The target is the archaeal signal recognition particle 19 kDa protein.

Target sequence: MRDHSKWVIWPEYLDARRSRKEGRRVPLNLAIPKPTIKEIIKSAKMLDLNPVYVEDKKYPKNWWASKGLVLVDKKASKEKILKMIAQKIRELRST

Starting nanobody, numbered sequentially along the chain: QVQLQESGGGLEQPGGSLRLSCATSGVAVSRLTVGWYRQAPGKQRELVATFYPRGFTDYADFVEGRFTISRDNAKNTVYLQMNGLRPEDTAVYYCHAVLRLGGRDGVENYWGQGTQVTVSS

All structures and changes in binding described here come from a computational model, and none has been observed experimentally.

The first variant, Tyr52Arg/Arg54Gly/Phe56Met/Tyr110Leu, is a poorer predicted binder than the starting design. In the starting nanobody, Tyr52 of CDR2 lies against target Tyr53 and hydrogen-bonds to its backbone, while Arg54 rests on target Glu55 and Pro60. Tyr110 of CDR3 covers the target's Met1 and Arg2, and Phe56 has no lasting contact. The model cannot place the variant reliably, so the loss cannot be traced to any one swap.

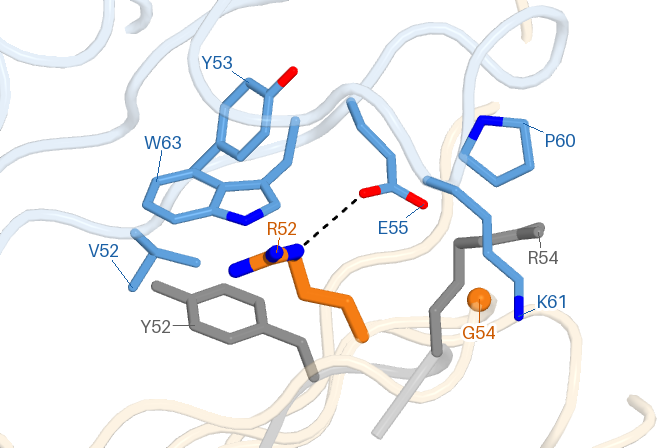
Tyr52Arg and Arg54Gly near target Tyr53, Glu55 and Pro60, with old side chains in gray, new ones in orange and target residues in blue. Only one of the repeated predictions is pictured each time, with dashes for its possible hydrogen bonds; the description keeps to bonds found in a majority of the models.

Asn109Asp, in CDR3, strengthens predicted binding. The asparagine shares a backbone-to-backbone hydrogen bond with target Asp3 and leans on Asp3 and Lys6. Aspartate keeps that bond and adds hydrogen bonds to the backbone and side chain of target Ser5, while the binder's Trp111 switches its hydrogen bond from Asp3 to Ser5. A carboxylate is a strong acceptor, which probably suits the donors in this loop. This becomes the best design so far.

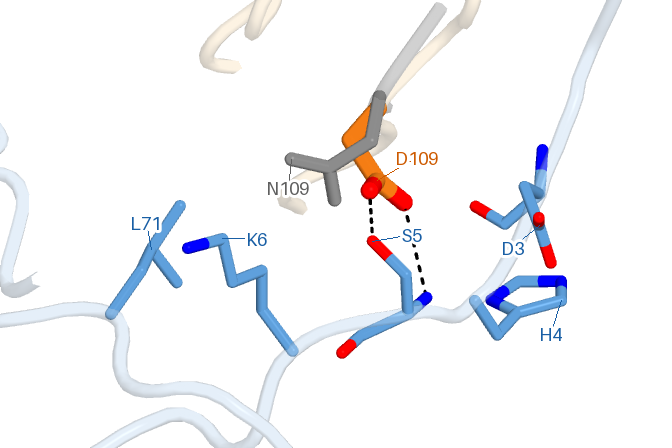
Asn109Asp beside target Asp3, Ser5 and Lys6.

With Asp105Arg, also in CDR3, predicted binding is weaker. The aspartate only grazes target Val8, Trp10 and Tyr13, and the arginine finds no stable partner. Further along, the binder's Asp109 loses its backbone bond to target Asp3, and Tyr110 leaves target Met1 and Arg2. The cost seems to be a looser hold on the target's N-terminus.

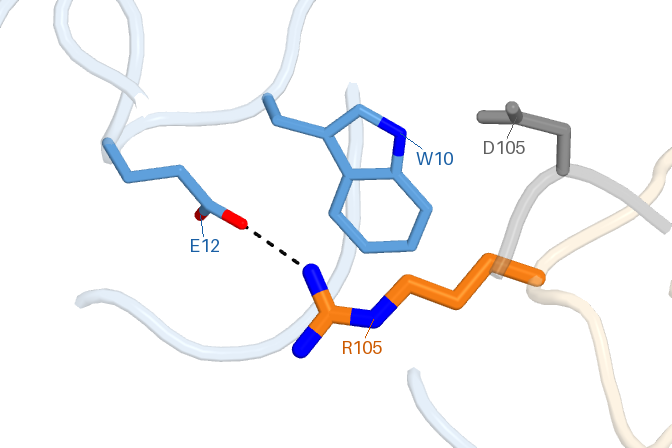
Asp105Arg near target Trp10 and Glu12, with the old binder laid onto the new pose.

Tyr52Lys/Arg104Tyr gives a much poorer predicted binder. Lys52 forms a salt bridge with target Glu55 but gives up the tyrosine's contacts with target Tyr53. In CDR3, Tyr104 stays on target Trp10 and reaches Tyr13, though a hydrogen bond replaces the arginine's salt bridge to Glu12. The pose shifts, and the binder's framework loses hydrogen bonds from Tyr37 to target Lys6 and from Gln44 to target Lys75. The new contacts apparently do not repay these losses.

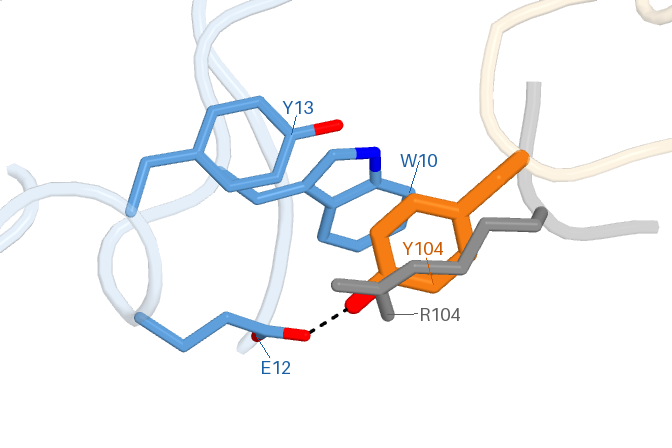
Arg104Tyr beside target Trp10, Glu12 and Tyr13.

Predicted binding falls sharply with Asp58Ser/Asp105Leu/Val107Thr/Asp109Asn. Serine removes the charge with which Asp58 of CDR2 pairs with target Lys45, and threonine puts a hydroxyl where Val107 meets the hydrophobic target Leu71. Position 109 reverts to the less favored asparagine, while Asp105 has little contact to lose. Several of these swaps could contribute, and the model finds no dependable arrangement in which to judge them.

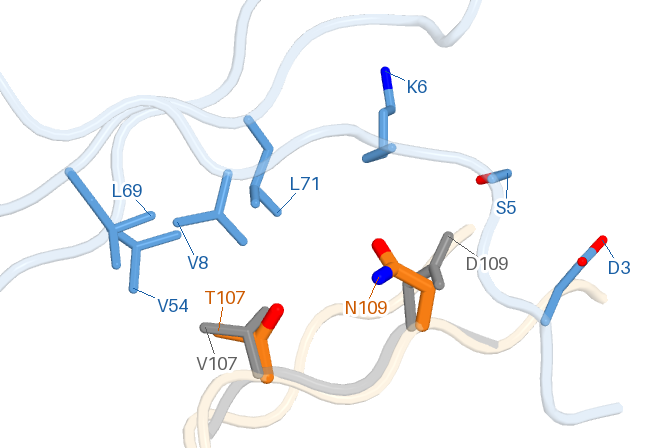
Asp109Asn and Val107Thr near target Ser5, Lys6 and Leu71, with the variant laid onto the earlier design's pose.

Arg54Tyr makes a poorer predicted binder. In the best design so far, Arg54 forms a salt bridge with target Glu55, whereas the uncharged tyrosine settles against target Pro60 and Lys61. The binder's Asp109 and Trp111 also lose their backbone bonds to target Asp3 and Met1. This single swap suggests that the charge pair is worth more here than an aromatic contact.

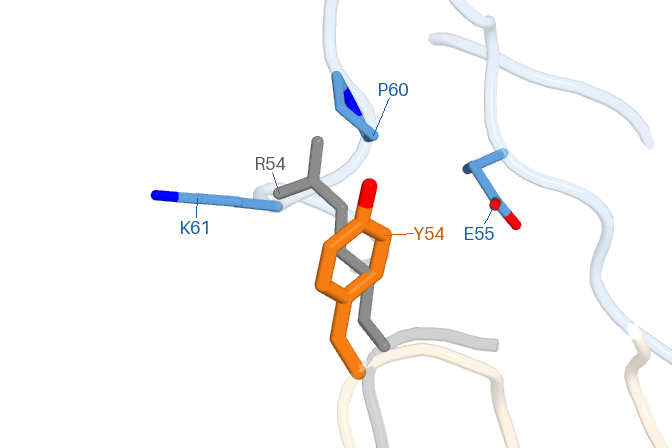
Arg54Tyr among target Glu55, Pro60 and Lys61.

For Asp105Leu/Asp109Leu, predicted binding is weaker. Leu105 makes no sustained contact. Leu109 retains the backbone bond to target Asp3 and sits against Asp3 and Lys6, but its side chain cannot hydrogen-bond to Ser5, and the binder's Trp111 loses its Ser5 bond too. His96 of the binder gains a bond to target Asp3, which evidently falls short of compensating.

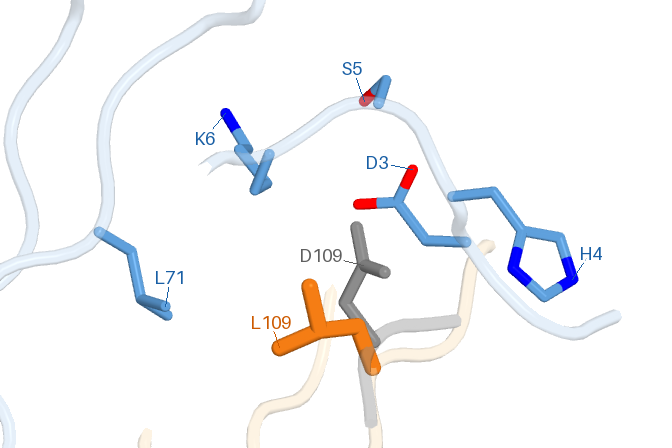
Asp109Leu beside target Asp3, Ser5 and Lys6.

The CDR3 variant Val98Ala/Gly103Asp/Arg104Asn/Tyr110Phe is a far poorer predicted binder. Alanine shortens the side chain that meets target Leu71, and asparagine lacks the charge that Arg104 offers target Glu12 as it lies on Trp10. Gly103 has no regular partner, though it may lend the loop flexibility, and position 110 loses only a hydroxyl near target Met1 and Arg2. The variant's placement is too uncertain to separate these effects.

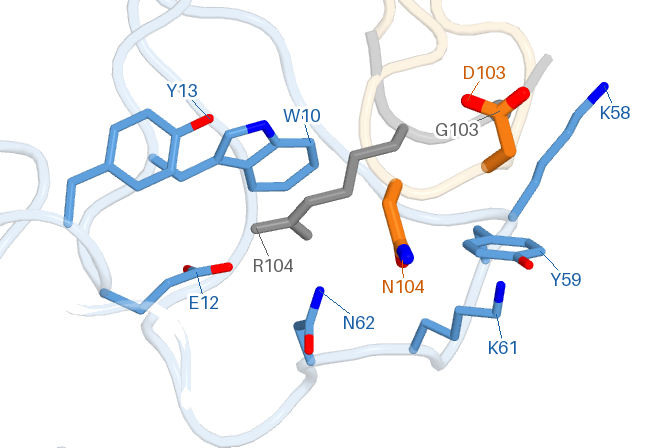
Arg104Asn and Gly103Asp near target Trp10, Glu12 and Tyr13.

Arg54Leu/His96Arg greatly weakens predicted binding. Leucine cannot keep the salt bridge to target Glu55. His96, at the base of CDR3, just brushes target Ser5 and Lys6, so arginine there could bring a long cationic side chain close to the lysine. Both explanations are tentative, since the model settles on no trustworthy complex.

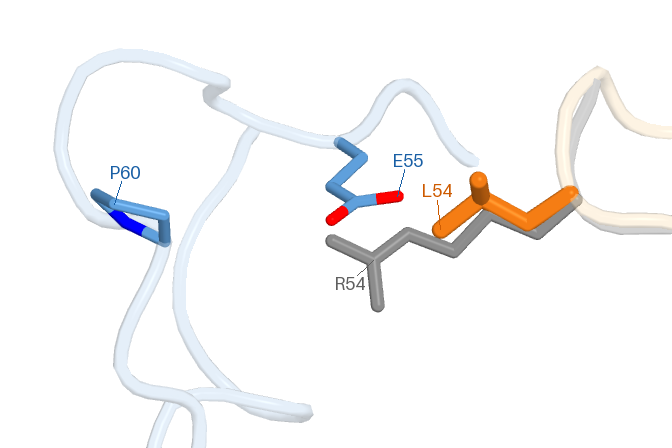
Arg54Leu near target Glu55 and Pro60, with the variant laid onto the earlier design's pose.

Thr33Val/Asp109Glu yields a better predicted binder. In CDR1, Thr33 hardly reaches target Val52 and Tyr53, while the similarly sized but nonpolar valine nestles against Val52. Glu109 preserves the aspartate's bonds to target Asp3 and Ser5, and it also lies along Lys6 and hydrogen-bonds to its backbone, plausibly because of its extra methylene. Either swap may supply the gain, and both are carried forward in the best design so far.

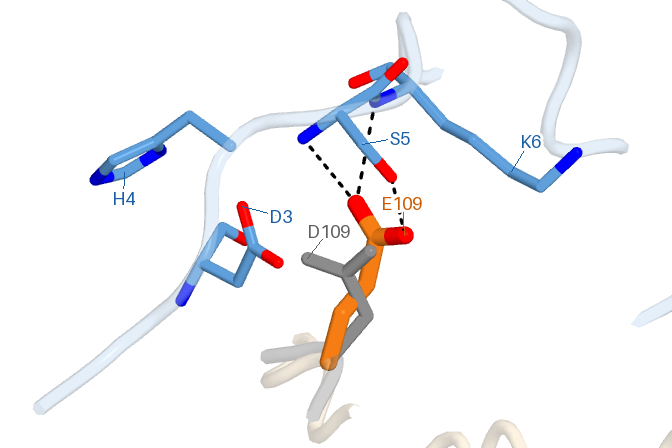
Asp109Glu alongside target Asp3, His4, Ser5 and Lys6.

Predicted binding is much weaker for His96Trp/Val98Met/Arg104Tyr/Val107Glu. These CDR3 swaps add bulk near target Ser5, Lys6 and Leu71 and remove the salt bridge to target Glu12. They also put a charge where Val107 skims the target's hydrophobic Val8, Val54, Leu69 and Leu71. Crowding or a poorly solvated carboxylate could be responsible, but the predicted structure is too doubtful to say.

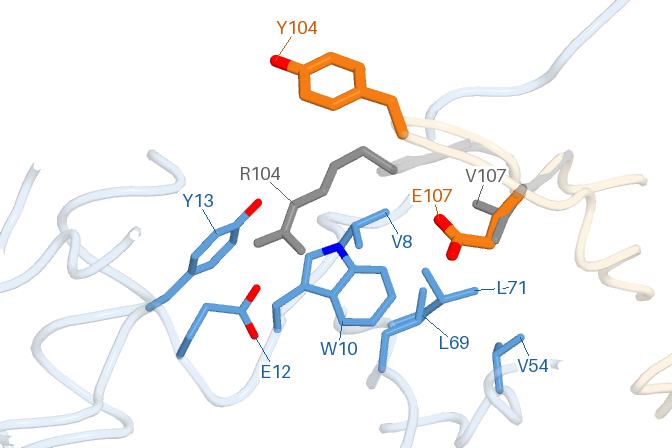
Arg104Tyr and Val107Glu near target Trp10, Glu12, Leu69 and Leu71, with the variant laid onto the earlier design's pose.

Asp105Arg, now in the background containing Val33 and Glu109, leaves predicted binding essentially unchanged. Here the aspartate hydrogen-bonds to target Trp10, and the arginine again has no consistent partner. The binder's Arg104 comes off Trp10 while Val107 gains contact with target Leu69 and Leu71, so losses and gains may cancel. The swap is not kept, but it shows that the same change can fare differently in different backgrounds.

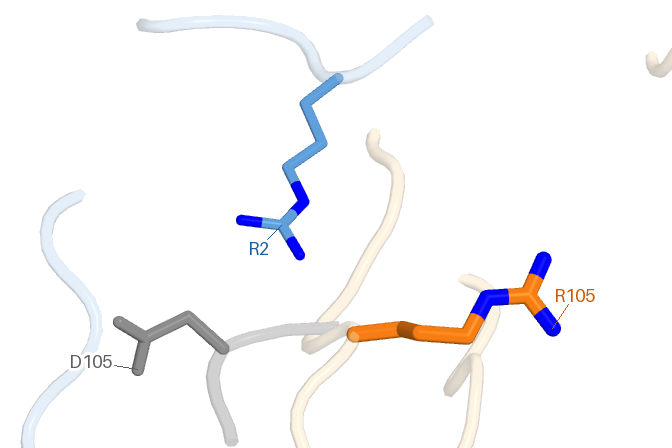
Asp105Arg with target Arg2, the old binder laid onto the new pose.

Arg100Gln/Arg104Gly/Glu108Gln/Glu109Ser, all in CDR3, is a poorer predicted binder. Gln100 keeps the contact with target Val54 and adds Lys57, and Gln108 stays against target Arg2. Gly104, however, gives up target Trp10 and Glu12, and the short Ser109 bonds to target Asp3 without holding Ser5 or Lys6. Those losses are the likeliest causes, although neither is tested alone.

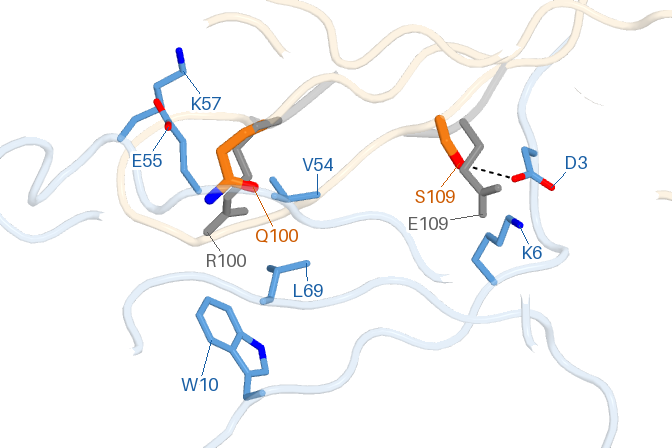
Glu109Ser and Arg100Gln near target Asp3, Lys6, Val54 and Lys57.

With Ala28Pro/Arg100Lys/Gly102Leu/Asp105Arg, predicted binding is stronger. Where Arg100 rests on target Val54, Lys100 stretches across Trp10, Val54 and Leu69 and forms a salt bridge with Asp56, suiting a side chain with a nonpolar stem and a charged tip. Leu102 adds contact with target Lys57, while position 28 in CDR1 stays off the interface.

Arg105 now lies on target Trp10, hydrogen-bonds to it through the backbone and pairs with Glu12, taking up the role that Arg104 has played. Because Asp105Arg alone brings no gain in either earlier variant, this fit probably depends on the neighboring swaps. All four pass into the best design so far.

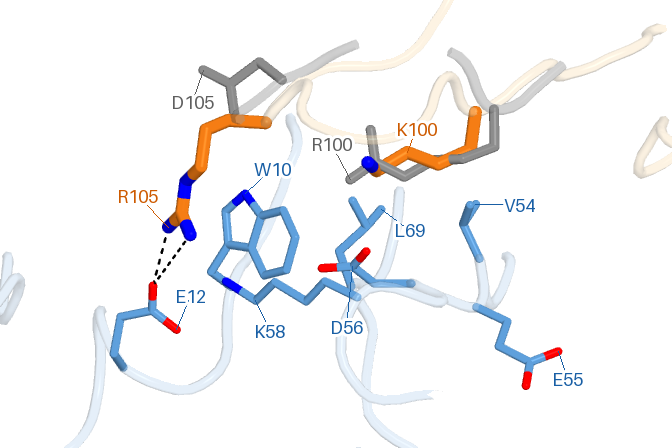
Arg100Lys and Asp105Arg among target Trp10, Glu12, Val54, Asp56 and Leu69.

Val33Leu/Val107Leu/Glu108Lys/Glu109Val produces a far poorer predicted binder. The leucines enlarge side chains beside target Val52 and against target Leu69 and Leu71, and Lys108 introduces a like charge near target Arg2. Valine at 109 removes the carboxylate that engages the loop around target Ser5 and Lys6. No credible binding mode emerges, so these remain possible causes only.

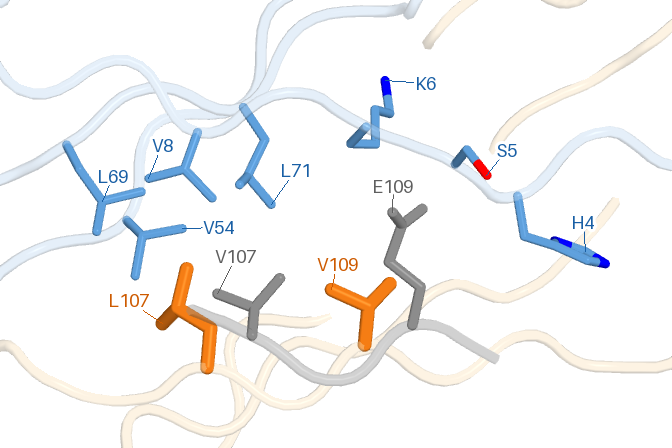
Glu109Val and Val107Leu near target Ser5, Lys6, Leu69 and Leu71.

Arg105Gly/Glu109Gln weakens predicted binding. Glycine abandons target Trp10 and Glu12. Gln109 still bonds to the backbone of target Lys6 and now touches Leu71, but it loses the bonds to Asp3 and Ser5. Since glutamine is about the size of glutamate, the changed contacts suggest that the carboxylate matters, although the lost arginine may also explain the outcome.

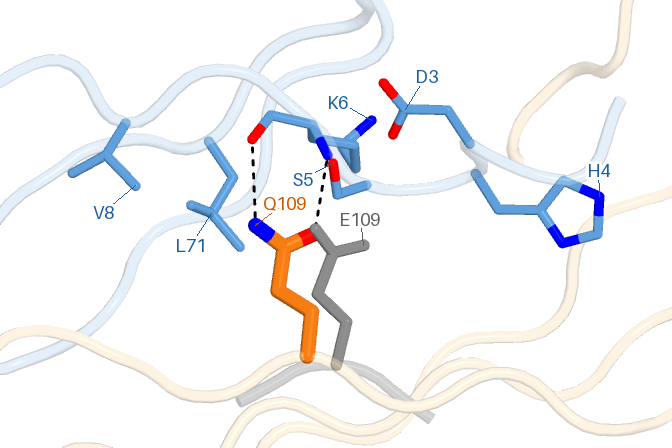
Glu109Gln beside target Asp3, Ser5, Lys6 and Leu71.

Lys100Leu/Arg105Gly is a much poorer predicted binder. Leu100 keeps target Val54 but loses Trp10, Leu69 and the salt bridge to Asp56, and Gly105 again makes no lasting contact. Both positions thus let go of Trp10 and of their acidic partners. The drop exceeds that of the previous variant, which shares Arg105Gly, hinting that Lys100 is especially valuable.

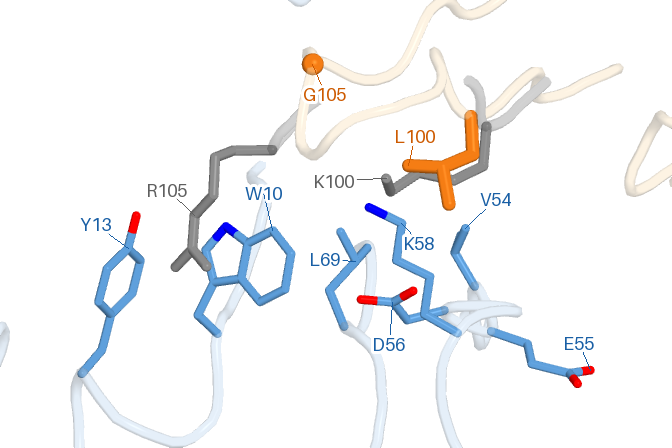
Lys100Leu and Arg105Gly near target Trp10, Val54, Asp56 and Leu69.

For Lys100Leu/Leu102Phe/Arg105Tyr/Tyr110Phe, predicted binding is far weaker. Leu100 touches target Val54 and Asp56 but cannot form the salt bridge. Phe102 loses target Lys57, and Tyr105 holds neither Trp10 nor Glu12, while Phe110 keeps target Arg2 and adds Met1. Hydrophobic bulk seems a poor substitute for long cationic side chains on this surface.

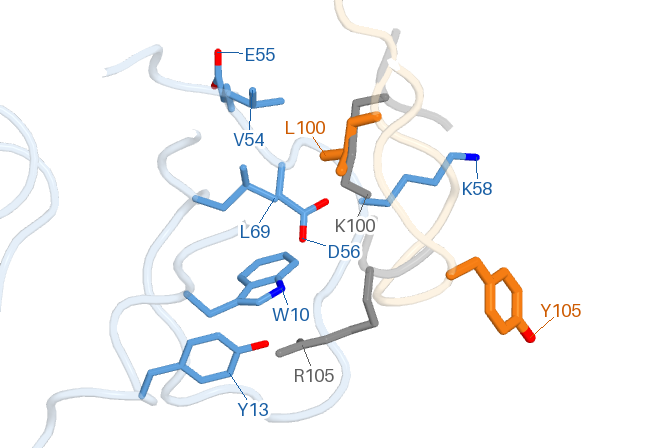
Lys100Leu and Arg105Tyr near target Trp10, Val54, Asp56 and Leu69.

The best design overall carries Ala28Pro/Thr33Val/Arg100Lys/Gly102Leu/Asp105Arg/Asn109Glu. It is a much better predicted binder than the starting nanobody, and its interface is modelled with confidence.

Final sequence: QVQLQESGGGLEQPGGSLRLSCATSGVPVSRLVVGWYRQAPGKQRELVATFYPRGFTDYADFVEGRFTISRDNAKNTVYLQMNGLRPEDTAVYYCHAVLKLLGRRGVEEYWGQGTQVTVSS

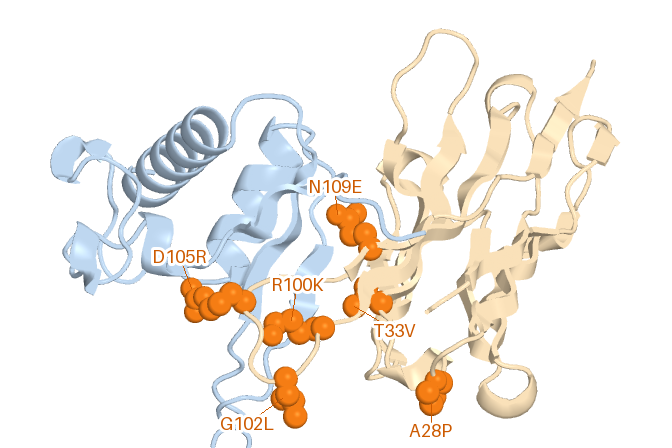
The whole final complex, with the target in pale blue, the binder in pale orange and side chains that differ from the start as orange spheres.

Against this target, the predictions favor an acidic side chain at binder position 109, where it hydrogen-bonds into the target loop from Asp3 to Lys6, supported by the binder's Tyr37, Tyr110 and Trp111. Around target Trp10 they favor long, positively charged side chains that cover nonpolar surface and reach an acid: Lys100 to target Asp56 and Arg105 to target Glu12, best kept together with Leu102. Compact hydrophobic residues, Val98 and Val107, suit the patch at target Leu69 and Leu71.

In CDR2, the favored arrangement keeps Tyr52 against target Tyr53, Arg54 paired with target Glu55 and Asp58 paired with target Lys45. The framework adds hydrogen bonds from Gln44 to target Lys75 and from the Leu47 backbone to target Asn50.

The predictions disfavor neutral residues at 109, leucine at 100, and loss of the positive charge facing target Glu55 or Glu12. Bulkier or more polar residues at 96 and 107 also fare badly. Apart from the evidence at 54, 105 and 109, these preferences rest on combined swaps and modelled contacts, so they are less certain.